Mutations in a minibinder against a bacterial DUF5615 domain-containing protein

The target, a bacterial DUF5615 domain-containing protein: MTPTARLLLDQGLPRSAAERLRAAGVDATHVAELGMWAALDEEILERARQSGQVVVTLDADFHALLAVAGASAPSVLRLRVERLNGDACAKLILDVLAGCGAELVAGAAATADLTRVRLRRLPLTDHGS

The starting minibinder: QKFSDEDYARIKELYIERLKNDPQFQGPYRDRNIAVAVEFFDYPMGVERGDPNAEVVIPLGYLQPDFLETLRKAIAEAKAEVAAEKQ

Predicted complex (target, then binder):
Amino acid sequence: MTPTARLLLDQGLPRSAAERLRAAGVDATHVAELGMWAALDEEILERARQSGQVVVTLDADFHALLAVAGASAPSVLRLRVERLNGDACAKLILDVLAGCGAELVAGAAATADLTRVRLRRLPLTDHGS
Amino acid sequence: QKFSDEDYARIKELYIERLKNDPQFQGPYRDRNIAVAVEFFDYPMGVERGDPNAEVVIPLGYLQPDFLETLRKAIAEAKAEVAAEKQ
């Protein structure tokens, strides 16, 4: 069995990134498609945890929330990129899933930019490191 | 199957040896490819061993599925070999 990461993209990402990901066969949903325009980061995390999804965001706050809560789920993929359109965002996400999808399904905090991906196991120990 | 710290060191040795003999790892970038593979090994093994600080950095050019799947296969084979040695 090869579980595939299912994605929940937050408000910071282009809606077209979710469309491109779905066209590539990835189960991806943008929070706007769920009516979650004003959802708090905590609400997005809880929705993803309950649904078995990986949160994708541009925002560092999601990893910080995971660390404070000592959470083992959901995984969060943070893209540290600027001014990428939906196609470029989707390509970066696809590259990360192709290489590290299993780790994201198992529980990880990941950060990706145009040069590298960093993976850290959950739960995070940011306040104790 | 339970592995001791000594078993994990043996698994790592066999993993590296398998990669050094893999045609995909030959050529002018062999040492760099092996260095990335060595760093990768510590993440899934650290997770398996309960290391709370398990972490890895993977350069974007190494996110290719065939490269990382080669590493995962080599890990699985090295683990199987050590498990068989203990039988």

All structures and effects on binding described here were computed, not measured, and reflect how a structure prediction model judged the interface.

1. The first mutant carried D31→E and L68→Y in the binder, and it came out far behind the starting design in the prediction. D31, on the second helix, had made no stable contact with the target, while L68, on the third, had rested against the target's G99. The mutant could not be placed with confidence. A tyrosine may be too bulky for such a close approach to the target's helix, but the two mutations were not tested apart.

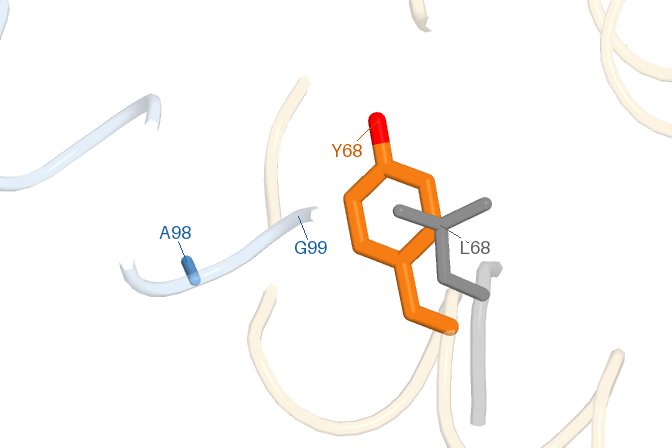
L68→Y beside target A98 and G99, with the old side chain in gray, the new one in orange and target residues in blue. Throughout, dashed lines are the polar contacts of just the one model drawn; some don't hold up in repeat predictions, and the text doesn't count them.

2. N53→Y brought a large predicted loss against the starting design, still the current lead. This loop asparagine had hydrogen-bonded to the target's T125. No reliable complex emerged with tyrosine, so the loss of that bond and crowding by the ring are only possible explanations.

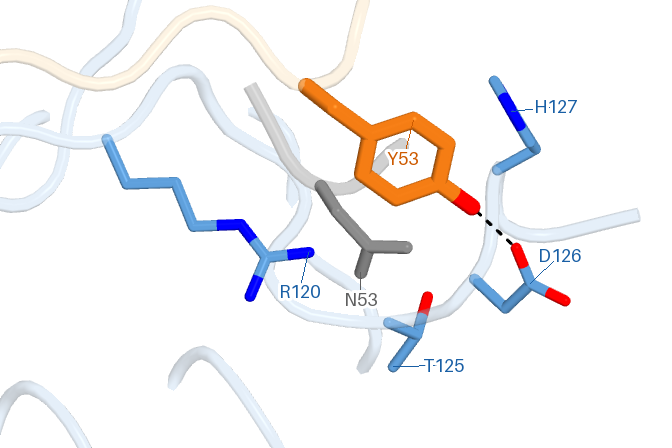
N53→Y near target R120, T125, D126 and H127.

3. With E55→M and L60→S, predicted binding was essentially unchanged, and neither mutation was kept. On the binder's strand, M55 lay against the target's R118 and R120, where the glutamate had formed salt bridges. In the following loop, S60 gave up the leucine's contact with target L92 but kept the main-chain hydrogen bond to T115 and added bonds to the backbone of L114 and T115. Binder L63 also lost contact with target V96. The new hydrogen bonds may have offset these losses.

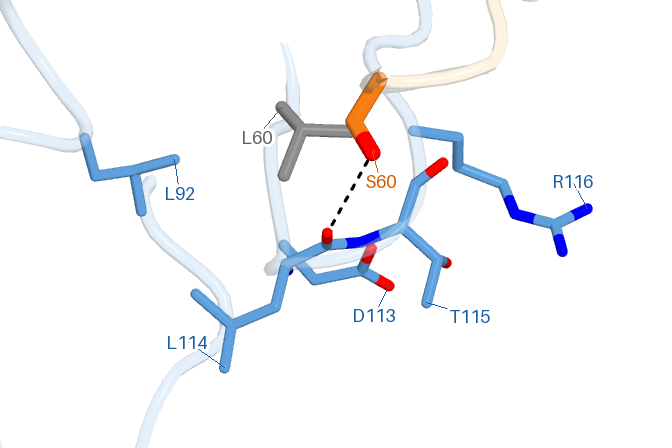
L60→S among target L92, L114, T115 and R116.

4. Pairing L60→S with L63→F sharply reduced predicted binding. The binder's loop residue L63 had nestled among the target's D95, V96 and V117, between a helix and a strand, and the mutant had no convincing bound arrangement. Since serine had been tolerated in mutant 3, suspicion falls on the larger phenylalanine, although it was never tried alone.

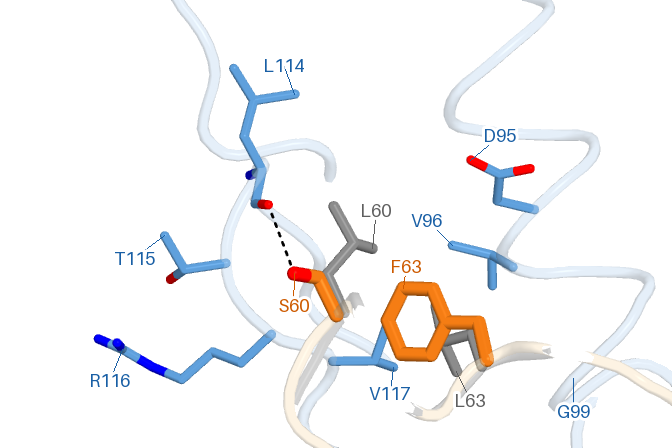
L63→F and L60→S with target D95, V96, L114, T115 and V117.

5. Predicted affinity decreased with V56→I. Valine and isoleucine alike paired with the backbone of the target's L119 and leaned on that residue, so the local contacts do not explain the result. Farther away, binder P65 left target A98, and binder R72 lost its salt bridge to target E103 while gaining a bond to the A98 backbone. The extra methyl group may have shifted how the binder was seated.

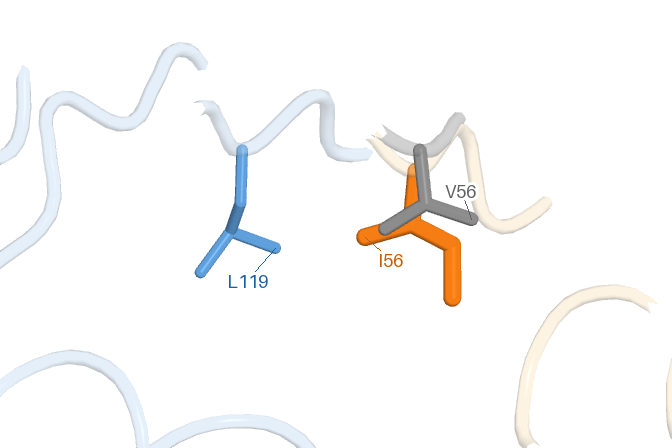
V56→I next to target L119.

6. The combination of E55→D and I58→V was predicted to be very harmful. In the current lead, E55 reached the target's R118 and R120, and I58 shared a main-chain hydrogen bond with target V117. Both mutations shortened a side chain on the binder's strand, and aspartate is generally a poor strand former. The modelled complex was too uncertain to show which change mattered.

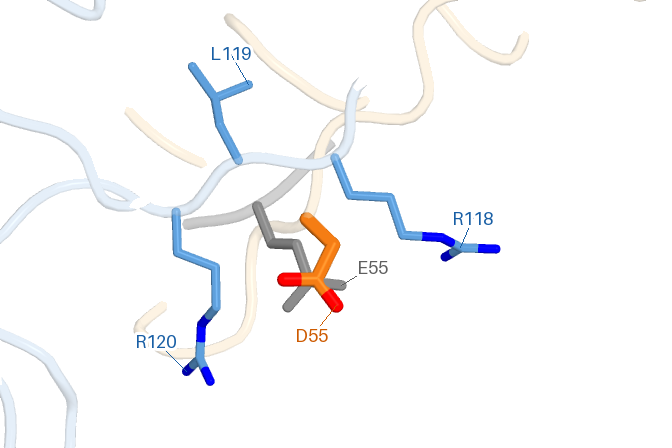
E55→D facing target R118, L119 and R120.

7. F40→A fell far behind the current lead in the prediction. The phenylalanine, on the binder's second helix, had only grazed the target's E103, and alanine made no lasting contact. Elsewhere, binder Y43 came away from target R120, and binder L63 from target V96. The ring probably mattered more for bracing the binder's own structure than for anything it touched on the target.

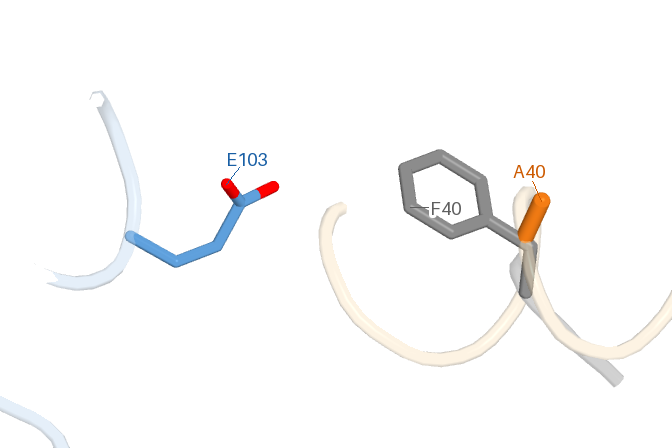
F40→A near target E103.

8. For A54→Y, the predicted loss was large. The alanine, just before the binder's strand, had sat against the target's R121 and hydrogen-bonded to it backbone to backbone. Tyrosine merely brushed target L119, R120 and R121, and binder D51 lost its bond to R121 too. New contacts from binder V47 to R121 and binder N53 to R120 did not make up for this. A small side chain seems to let the main chains meet here.

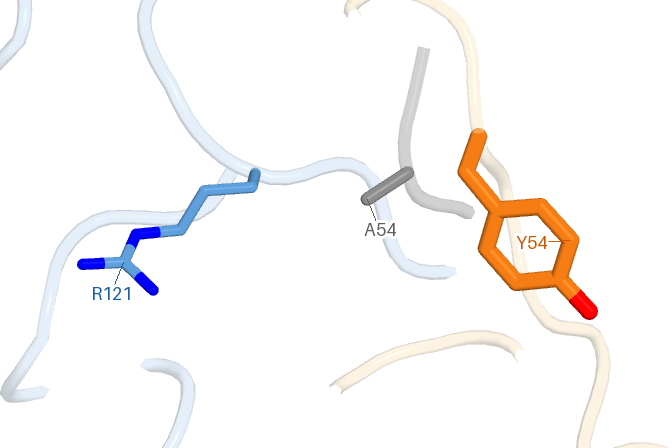
A54→Y beside target R121.

9. R72→S greatly decreased predicted affinity. From the binder's third helix, the arginine had formed a salt bridge with the target's E103 and a hydrogen bond to the backbone of G99. Serine is uncharged and presumably too short for either, though there was no trustworthy model of the mutant complex to check.

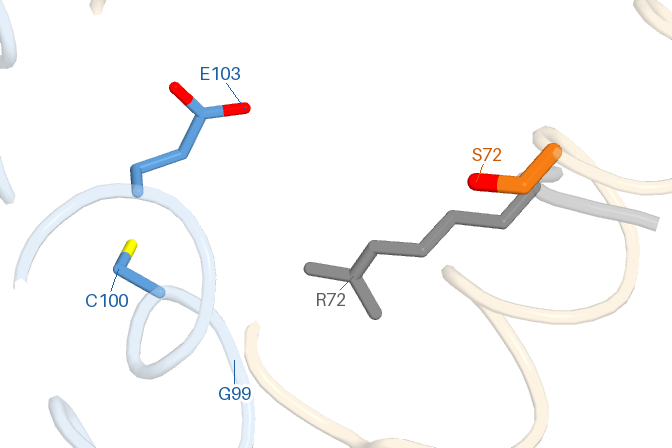
R72→S with target G99, C100 and E103.

10. L60→R came out ahead in the prediction and replaced the starting design as the current lead. Arginine preserved the leucine's packing against the target's L92 and T115, along with the main-chain bond to T115. It added a salt bridge to target D95 and a hydrogen bond to the L114 backbone, while binder L63 gained packing and a main-chain bond with target G99. The long aliphatic stem apparently stood in for leucine while carrying a positive charge to the nearby acid.

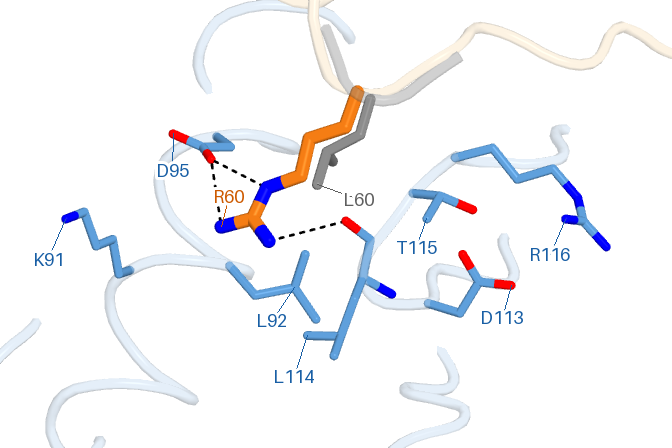
L60→R among target L92, D95, L114 and T115.

11. On the new lead, E55→S was predicted to be harmless but offered no gain, and it was not kept. The salt bridge to the target's R118 disappeared, contact with R120 remained, and binder V47 picked up a backbone hydrogen bond to target R121. As in mutant 3, the negative charge looked dispensable.

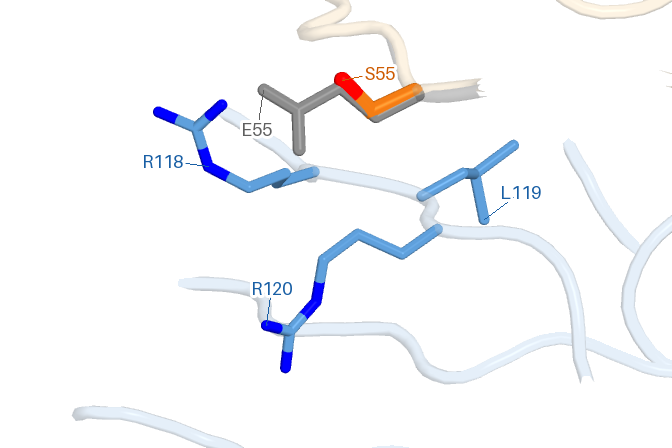
E55→S opposite target R118, L119 and R120.

12. P65→A left predicted binding about where it was, so the current lead stood. The proline, at the start of the binder's third helix, had rested on the target's A98, which alanine only skimmed. That contact appeared to contribute little.

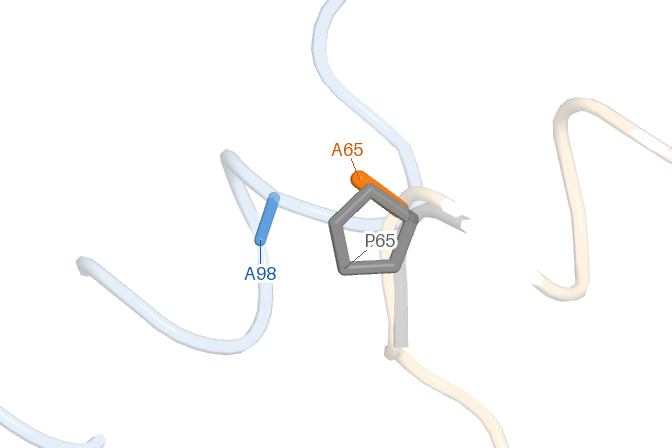
P65→A next to target A98.

13. With L63→A, predicted binding was greatly reduced. The leucine had fitted against the target's D95, G99 and V117, whereas alanine scarcely reached them and lost the main-chain bond to G99. Binder R60 also shifted, trading its contacts with target L92 and L114 for D113 and R116. Taken with mutant 4, this suggests a site suited to leucine, underfilled by alanine and perhaps overfilled by phenylalanine.

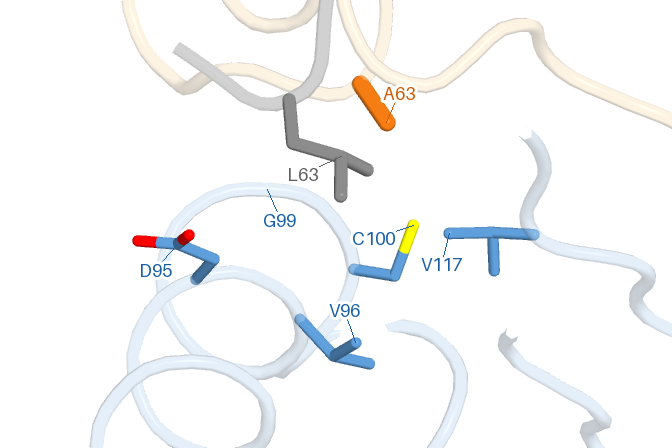
L63→A among target D95, V96, G99 and V117.

14. Together, P65→A and L68→M gave a predicted gain, and both joined R60 in the current lead. Methionine lay over the target's G99 as leucine had, and A65 made only glancing contact with target A98. Binder F40 now settled against target E103, while binder L63 lost its main-chain bond to G99. Because P65→A alone had been neutral, L68→M was the likely cause, at least alongside alanine. Its flexible, unbranched chain may fit better over the flat patch that glycine leaves on a helix.

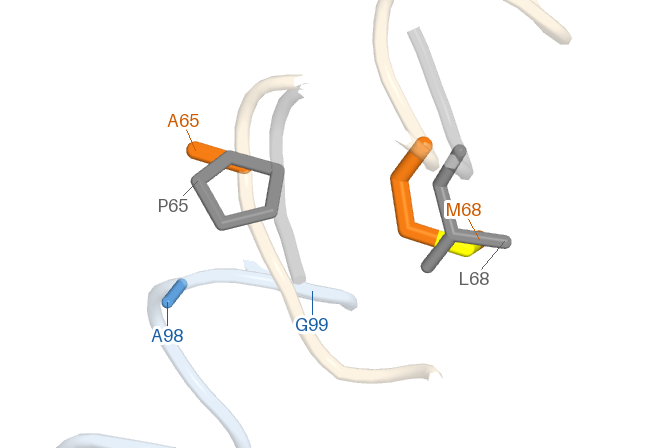
L68→M and P65→A beside target A98 and G99.

15. The mutant with N53→D and Q64→T finished level with the current lead in the prediction and was not carried forward. Both loop positions stayed at the fringe of the interface, with residue 53 just reaching the target's T125 and residue 64 its A98 and G99. Aspartate is close to asparagine in size, which may explain why it was tolerated where tyrosine had not been.

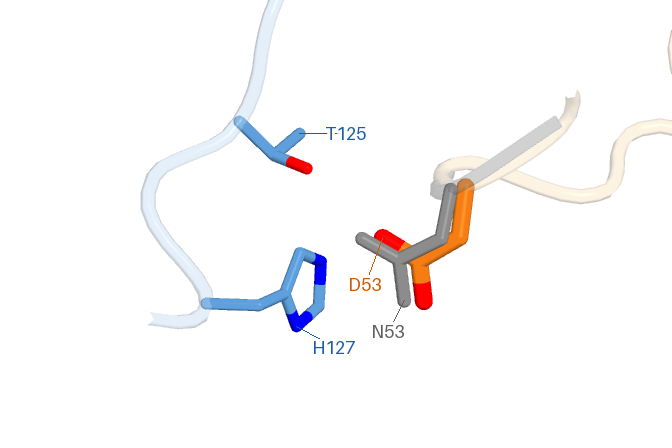
N53→D near target T125 and H127.

16. E55→S, now made on the lead containing A65 and M68, produced no appreciable change in predicted affinity, and glutamate was retained. Serine stayed against the target's R120 but lacked the salt bridges to R118 and R120. Surface ion pairs often yield little net benefit because water competes for the charges, which may have been the case here.

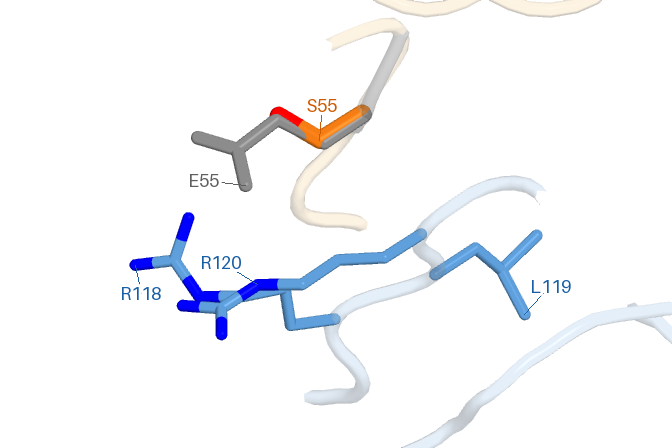
E55→S alongside target R118, L119 and R120.

The best design overall was mutant 14, carrying L60→R, P65→A and L68→M. It came out far ahead of the starting design in the prediction, with a confidently modelled interface.

Its sequence: QKFSDEDYARIKELYIERLKNDPQFQGPYRDRNIAVAVEFFDYPMGVERGDPNAEVVIPRGYLQADFMETLRKAIAEAKAEVAAEKQ

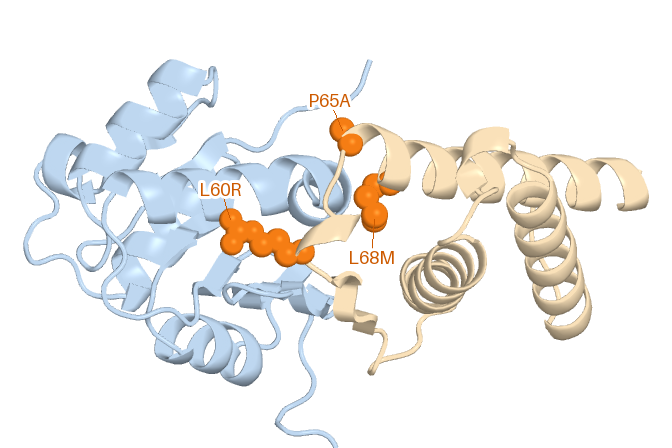
The final complex, with the target in pale blue, the binder in pale orange and the side chains changed by L60→R, P65→A and L68→M as orange spheres.

For this target, the predictions favored a binder that paired its main chain with the target's strand and flanking loops, running binder residues 54, 56, 58 and 60 along target R121, L119, V117 and T115. Along that stretch they preferred a small alanine at 54, valine over isoleucine at 56, and an arginine at 60 that could both cover target L92 and reach D95. Against the target's helical face, they favored leucine at 63, probably methionine at 68, and a long, positive arginine at 72 for target E103, with the binder's aromatic F40 as a likely brace.

Binder positions 64 and 65 accepted the modest changes tried, and 55 did not appear to need its charge. The predictions argued against tyrosine at 53 or 54 and against trimming the side chains at 40, 63 or 72. Aromatic rings at 63 or 68, aspartate at 55 and valine at 58 also deserve caution, although each was seen only in a double mutant.